Nanobody mutations at the surface of a PqqD family protein

The nanobody covers a patch on a PqqD family protein from Microbacteriaceae where a short strand runs beside helices. The patch offers exposed backbone, hydrophobic side chains and a rim of charged residues. Structures and binding effects described here all come from computation, and none is an experimental finding.

Target sequence: MTRLRPASGVAVVEEGGVVYAASLPDGPIVVLDGGAAAIWVEALDGPRSTLADRVAAITDAAVGDIRADVESFVDELVRRGLLTEREPDRDRSAAARG

Starting nanobody sequence: QVQLVESGGGSVQAGGSLRLSCAASGKLVRIYVLGWFRQAPGKEREGVAALNTDDGSTYYADSVKGRFTVSLDNAKNTVYLQMNSLKPEDTALYYCAASVLIPIPTLDEGEYNYWGQGTQVTVSA

In silico complex, binder last:
């Protein structure tokens, strides 16, 4: 079962429904609003296998219309080093301290 | 998925004009910046022009300033590159690109998340 979390060295601030994230020390600030913010929040709150369904529910979208977009966007967040697919117990301890 | 489809490429003589189009689509995530890049044979890909889809701000490579104009038709979700006073050195495969993470127009290709397949522009002497 794949779980997602902020990658090591990523700073995250959530304000007003917008997620701001940056890979420290040199990464630019990424701005996630609307559907992108929903993807980020839901990616952290449950298994990846149900992510598109949960995002569809929040955004009042048909899941068949958005599933490919959700998966592609998550892949991009992983490729860019903002999210990672690692075992939650080890990374959860690190995230709580940082 | 964000999809980008370029059109409008072709052959033209030096001094001529072409208008490239890029139809952009995405259902869930917002496109912050649309950009044009080009790659000539034997050269690295380089940024040409970029446009912020919200405020219309633009940024151009020095080599094209005054000759090329990027613009957006919000109703069609289509970005254009109007290329005037074309030179043989403008010959390249032109790509449309989208940034969905960072709302700053830039010519750094690393800031762009989605890419079209390209349209060829050939400028004869």
């Amino acid at each position: 079962m794949t779980r997602l979390r902020p990658a090591s060295g990523v700073a995250v601030v959530e304000e007003g429904g917008v997620v701001y994230a940056a890979s420290l020390p040199d990464g630019p600030i990424v701005v996630l609003d609307g559907g992108a913010a929903a993807i980020w929040v839901e990616a952290l709150d449950g298994p990846r296998s149900t992510l598109a369904d949960r995002v569809a529910a929040i955004t009042d979208a048909a899941v068949g219309d958005i599933r490919a977009d959700v998966e592609s966007f998550v892949d991009e967040l992983v490729r860019r080093g903002l999210l990672t697919e690692r075992e939650p117990d080890r990374d959860r301890s690190a995230a709580a301290r940082g | 998925q964000v999809q980008l489809v370029e059109s409008g490429g072709g052959s033209v003589q030096a001094g001529g004009s072409l208008r490239l189009s890029c139809a952009a689509s995405g259902k869930l995530v917002r496109i912050y910046v649309l950009g044009w890049f080009r790659q000539a044979p034997g050269k690295e890909r380089e940024g040409v022009a970029a446009l912020n889809t919200d405020d219309g701000s633009t940024y151009y490579a020095d080599s094209v300033k005054g000759r090329f104009t990027v613009s957006l038709d919000n109703a069609k979700n289509t970005v254009y590159l109007q290329m005037n006073s074309l030179k043989p050195e403008d010959t390249a495969l032109y790509y449309c690109a989208a940034s969905v993470l960072i709302p700053i127009p830039t010519l750094d290709e690393g800031e762009y998340n989605y890419w079209g397949q390209g349209t060829q522009v050939t400028v004869s002497a």

Residues are numbered sequentially along each chain, without an antibody numbering scheme. At the start, the nanobody's CDR1 loop meets the target's Val31, Asp33, Gly35, Ala36, Ile39 and Phe73. CDR3 lies along the target's Pro28, Val30 and Val31 and reaches the helix bearing Phe73, Glu76 and Arg80. Each design is made from and compared with the reference, meaning the best design so far.

The first design puts valine in place of Leu101 in CDR3. The leucine packs against the target's Val30, Phe73 and Arg80, and its backbone hydrogen-bonds to that of Val31. The mutant is predicted to bind much more weakly and is dropped. No reliable pose emerges. Valine is shorter and branches next to the backbone, so it probably cannot fill the same space.

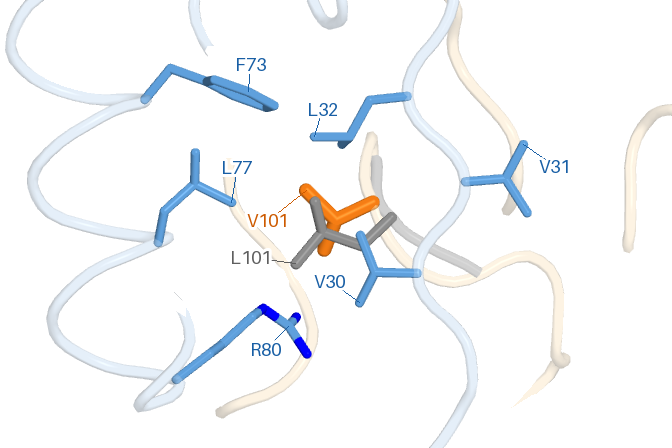
Valine in place of Leu101 near the target's Val30, Val31, Phe73 and Arg80, with the old side chain gray, the new one orange and target residues blue. Each close-up shows one of several predicted models, with close polar atoms joined by dashes; some don't hold up in repeat predictions, and the text doesn't count them.

The next design combines aspartate in place of Ser99 with serine in place of Pro103, both in CDR3. Ser99 has no steady target contact, while Pro103 rests on the target's Val31. Together they are predicted to destabilize the complex severely, and neither is kept. The binding mode becomes uncertain. Either the added charge or the loss of proline's rigid ring could disturb the loop.

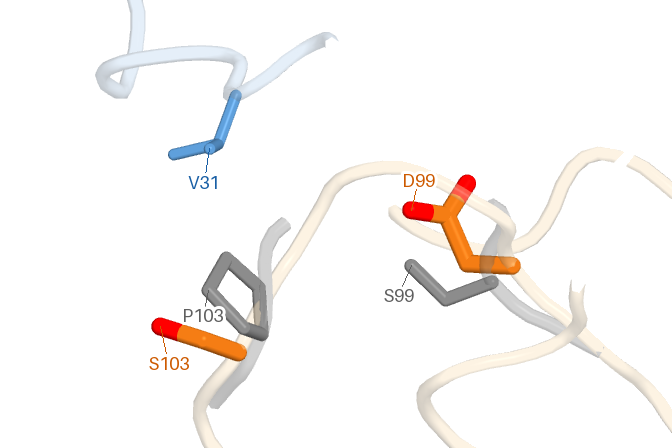
Aspartate in place of Ser99 and serine in place of Pro103, laid onto the reference pose beside the target's Val31.

Serine in place of Thr106 removes a methyl group from a CDR3 residue that makes no consistent contact with the target. This design is predicted to bind more tightly and becomes the reference. The serine has no steady contact either, so the contacts do not explain the gain. An indirect effect on loop shape is possible.

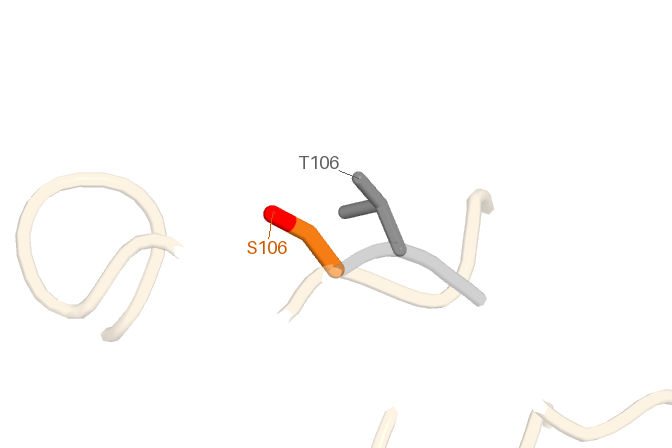
Serine in place of Thr106, with no target residue close enough to be drawn.

Phenylalanine in place of Pro103 changes the residue lying against the target's Val31, this time alone. Predicted binding is far weaker, so proline stays. The nanobody no longer settles into a dependable pose. Hydrophobicity alone is evidently insufficient here, and proline's compact shape or its restraint of the backbone may be what matters.

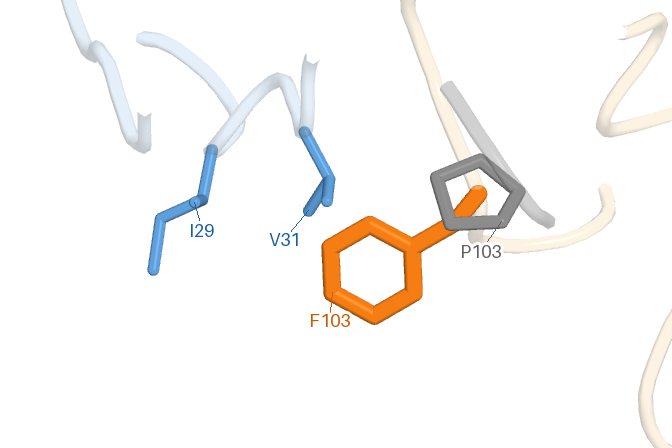
Phenylalanine in place of Pro103, near the target's Ile29 and Val31.

In the reference, CDR3's Gly110 only grazes the target's Arg79 and Arg80. With leucine in place of Gly110, predicted binding is about the same, and the mutation is not adopted. The leucine's backbone hydrogen-bonds to Arg80, but the nanobody's Leu28 loses a backbone bond to the target's Gly35, and its Val29 loses packing on the target's Ala36. These changes may offset one another.

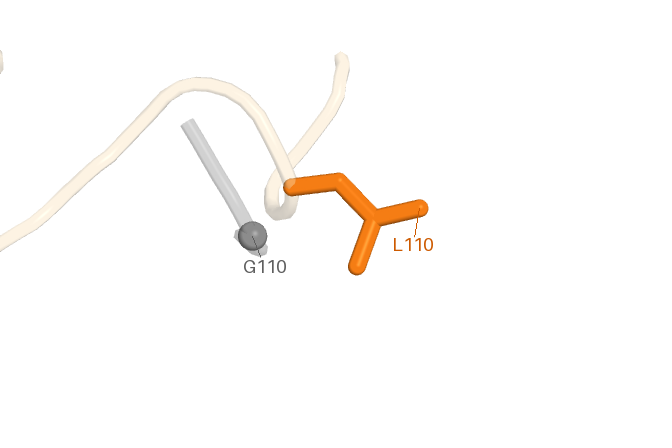
Leucine in place of Gly110, with no target residue near enough to appear.

Glutamate in place of Leu101 alters a residue that now packs on the target's Glu76 as well as Val30, Phe73 and Arg80, while pairing with the Val31 backbone. The mutation is predicted to destabilize the complex greatly and is discarded. No convincing pose remains. Although Arg80 is nearby, a carboxylate would probably be partly buried among hydrophobic groups and close to the like charge of Glu76.

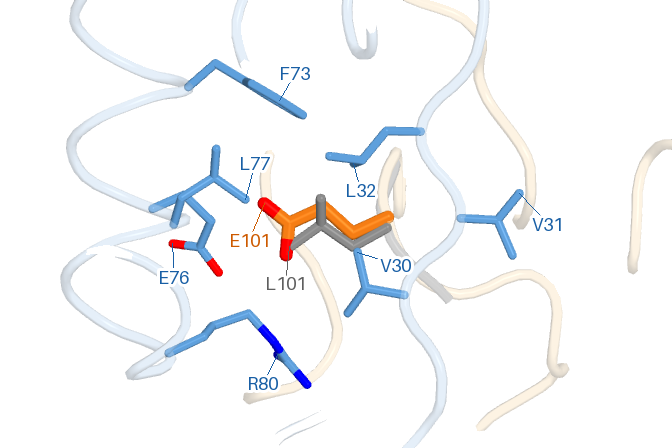
Glutamate in place of Leu101, laid onto the reference pose among the target's Val30, Phe73, Glu76 and Arg80.

Another design pairs isoleucine in place of Leu101 with histidine in place of Asn113. The leucine sits between the target's Val30 and Phe73, and the asparagine, also in CDR3, packs against and hydrogen-bonds to the target's Glu76. The pair is predicted to bind much more weakly, leaving the reference unchanged. Its pose is unresolved. Isoleucine shares valine's early branching, which suggests a shape problem at 101, but histidine could also be responsible.

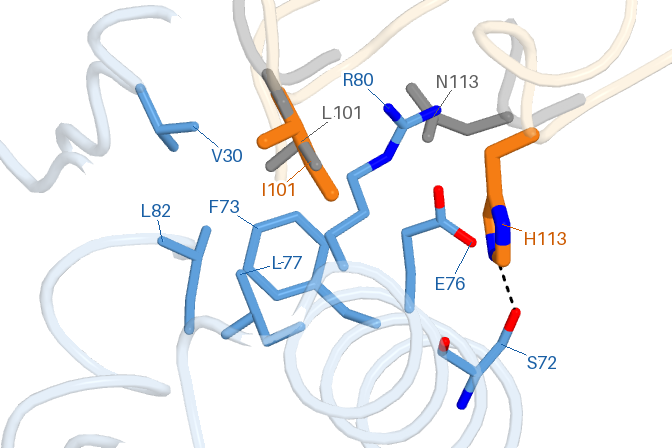
Isoleucine in place of Leu101 and histidine in place of Asn113, near the target's Val30, Phe73, Glu76 and Arg80.

Asparagine in place of Val100 comes together with aspartate in place of Asn113. This CDR3 valine packs on the target's Phe73, and Asn113 bonds to the target's Glu76. A large destabilization is predicted, and both mutations are set aside. The model cannot place the nanobody with confidence. A polar amide is a poor partner for an aromatic face, and aspartate may repel Glu76, but the two effects cannot be separated.

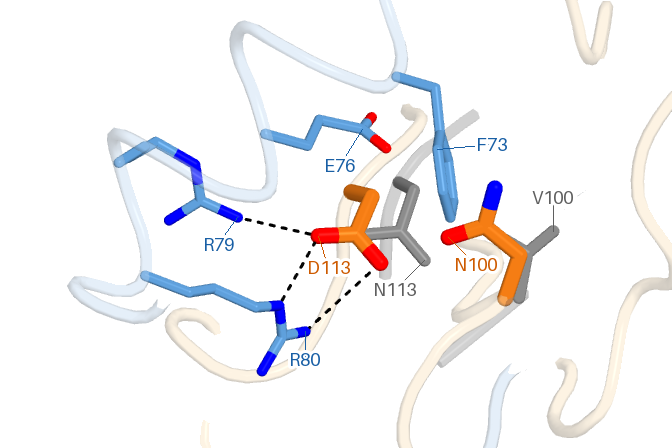
Asparagine in place of Val100 and aspartate in place of Asn113, with the target's Phe73, Glu76, Arg79 and Arg80.

Next come serine in place of Gly110 and glycine in place of Asn113, changing the residue that skims the target's Arg79 and Arg80 and the one bonded to its Glu76. The combination is predicted to stabilize the complex and becomes the reference. The Ser110 backbone hydrogen-bonds to both arginines, while Gly113 only brushes Glu76 and Arg79. Elsewhere, the nanobody's Gln1 gains packing on the target's Ala68, and its Leu28 trades a backbone bond with the target's Gly35 for one with Asp69. The nanobody may be settling differently against the helix. Neither mutation can be credited alone, but the Asn113 side chain appears dispensable in this combination.

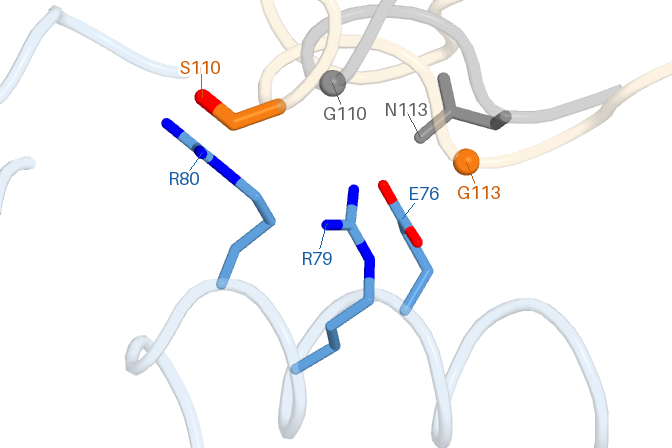
Serine in place of Gly110 and glycine in place of Asn113, beside the target's Glu76, Arg79 and Arg80.

In CDR1, glutamine in place of Leu28 replaces a side chain that packs on the target's Gly35, Ile39, Ile66 and Asp69, at a residue whose backbone also bonds to Asp69. This design is predicted to bind far more weakly, and leucine is retained. No trustworthy pose is found. The recess is largely nonpolar, so an amide would probably shed water there without finding enough hydrogen-bond partners.

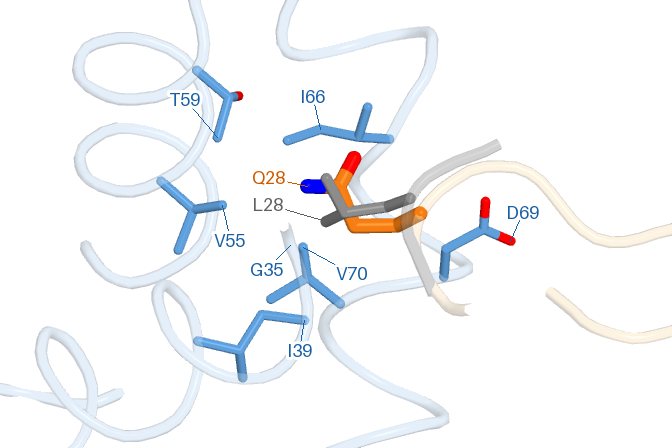
Glutamine in place of Leu28, among the target's Gly35, Ile39, Ile66 and Asp69.

The nanobody's Tyr32, also in CDR1, packs on the target's Val31 and hydrogen-bonds to its backbone. Arginine in place of Tyr32 is predicted to weaken binding and is not carried forward. The arginine keeps both interactions and adds a salt bridge to the target's Asp33, so the contacts alone do not account for the loss. An exposed ion pair may be worth less than the fit of a rigid aromatic ring.

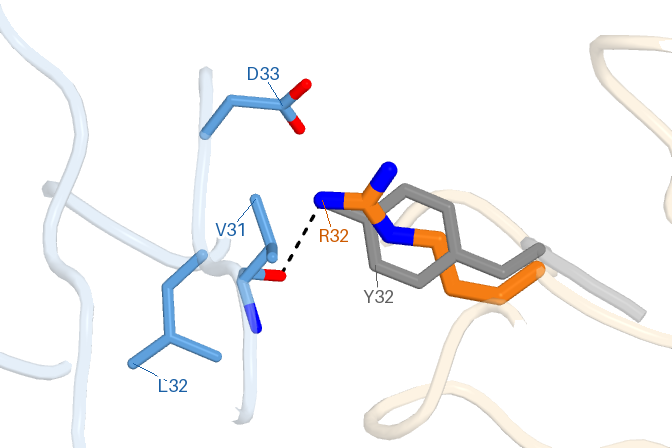
Arginine in place of Tyr32, next to the target's Val31, Leu32 and Asp33.

Proline in place of Lys27 changes a CDR1 residue that lies against the target's Asp65 and makes a backbone hydrogen bond to Asp69. The complex is predicted to be destabilized, so lysine stays. Proline keeps only a faint contact with Asp69. It has no backbone NH to donate and no positive charge to complement these aspartates, either of which could explain the result.

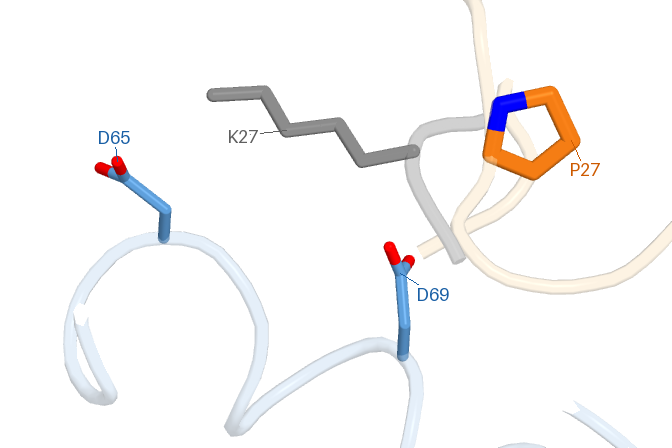
Proline in place of Lys27, near the target's Asp65 and Asp69.

Glycine in place of Ile102 removes a CDR3 side chain that packs on the target's Pro28. Weaker binding is predicted, and the reference stands. Glycine scarcely reaches the target's Val30, and the nanobody's Pro103 loses its packing on Val31. A backbone bond to the target's Arg80 is lost at Ser110 and gained at Glu111. Less hydrophobic contact and a more flexible loop probably loosen the hold on the strand.

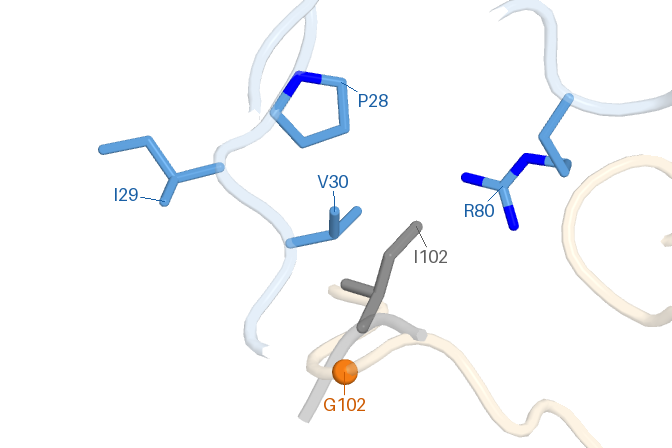
Glycine in place of Ile102, with the target's Pro28, Ile29, Val30 and Arg80.

At the end of CDR3, Tyr114 packs against and hydrogen-bonds to the target's Ser72. With histidine in place of Tyr114, the nanobody is predicted to bind more weakly, and the mutation is left behind. Histidine makes only glancing contact with the target's Ser72 and Glu76. The nanobody's Ser110 loses its bond to Arg79, although its Tyr32 gains one to Asp33. The smaller ring probably lacks the reach of tyrosine and its hydroxyl.

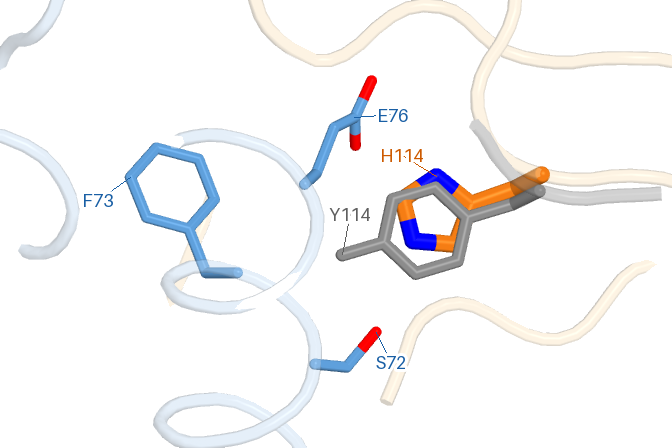
Histidine in place of Tyr114, beside the target's Ser72, Phe73 and Glu76.

Valine in place of Ile102 shortens the side chain on the target's Pro28 by one carbon. The mutation is predicted to stabilize the complex, making this design the reference. Valine packs on both Pro28 and Val30 of the target. The nanobody's Glu111 gains a salt bridge to Arg80, while Ser110 loses its backbone bond to that arginine. Taken with the glycine result, this suggests that the site needs a hydrophobic side chain and accommodates a compact one better.

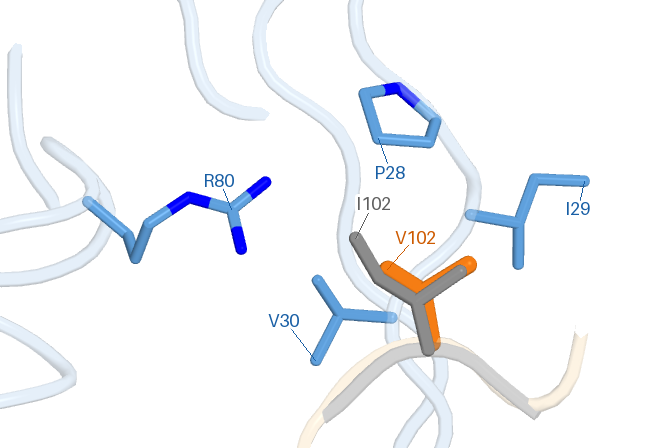
Valine in place of Ile102, near the target's Pro28, Ile29, Val30 and Arg80.

Leucine in place of Glu111 changes the CDR3 residue that forms this salt bridge with the target's Arg80. The design is predicted to bind much more weakly, and glutamate is kept. Leucine only skirts the target's Pro28, Glu76, Arg79 and Arg80. The nanobody's Ser110 regains its bond to Arg80, but Val102 loses packing on Val30 and Tyr112 loses a backbone bond to Arg79. The charge pair probably helps hold this part of CDR3 in position.

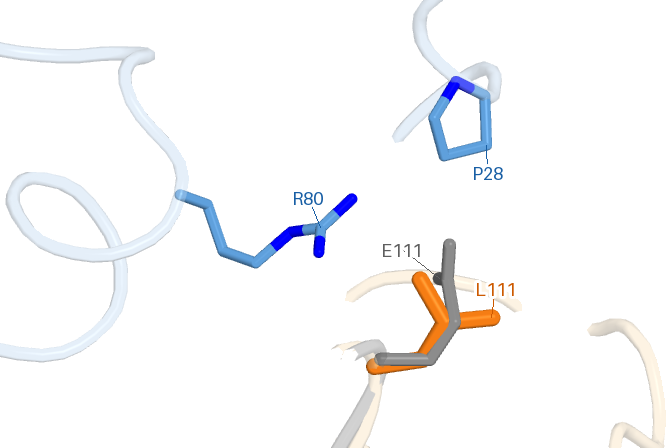
Leucine in place of Glu111, with the target's Pro28 and Arg80.

The best design overall carries valine in place of Ile102, serine in place of Thr106, serine in place of Gly110 and glycine in place of Asn113. It is predicted to bind much more tightly than the starting nanobody, with a confidently modelled interface.

Final nanobody sequence: QVQLVESGGGSVQAGGSLRLSCAASGKLVRIYVLGWFRQAPGKEREGVAALNTDDGSTYYADSVKGRFTVSLDNAKNTVYLQMNSLKPEDTALYYCAASVLVPIPSLDESEYGYWGQGTQVTVSA

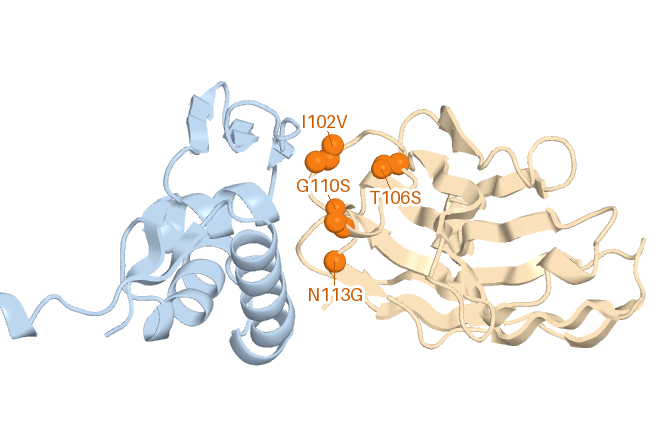
The whole final complex, with the target pale blue, the nanobody pale orange and the side chains that differ from the start as orange spheres.

Against this target, the predictions favor well-fitted hydrophobic anchors. The nanobody's Leu101 packs between the target's Val30 and Phe73 while pairing with the Val31 backbone, and its Leu28 fills the recess by Ile39 and Ile66. Compact nonpolar residues flank Leu101, with Val100 on the target's Phe73, Val102 on Pro28 and Val30, and Pro103 on Val31. Tyrosine is preferred at binder positions 32 and 114, against the target's Val31 and Ser72.

Around the rim, the predictions favor the nanobody's Glu111 opposite Arg80 and its Lys27 near Asp65 and Asp69, while its Arg30, never mutated, pairs with Asp33. Serine at 110 and glycine at 113 are favored as a pair, in a stretch whose backbone bonds to the target's Glu76 and Arg79. Serine is also preferred at 106, away from the contact surface. The changes to avoid are polar or charged side chains at the leucine anchors, early branching at 101, a bulky ring at 103, proline at 27, arginine at 32, glycine at 102, histidine at 114 and a hydrophobic replacement for the acid at 111.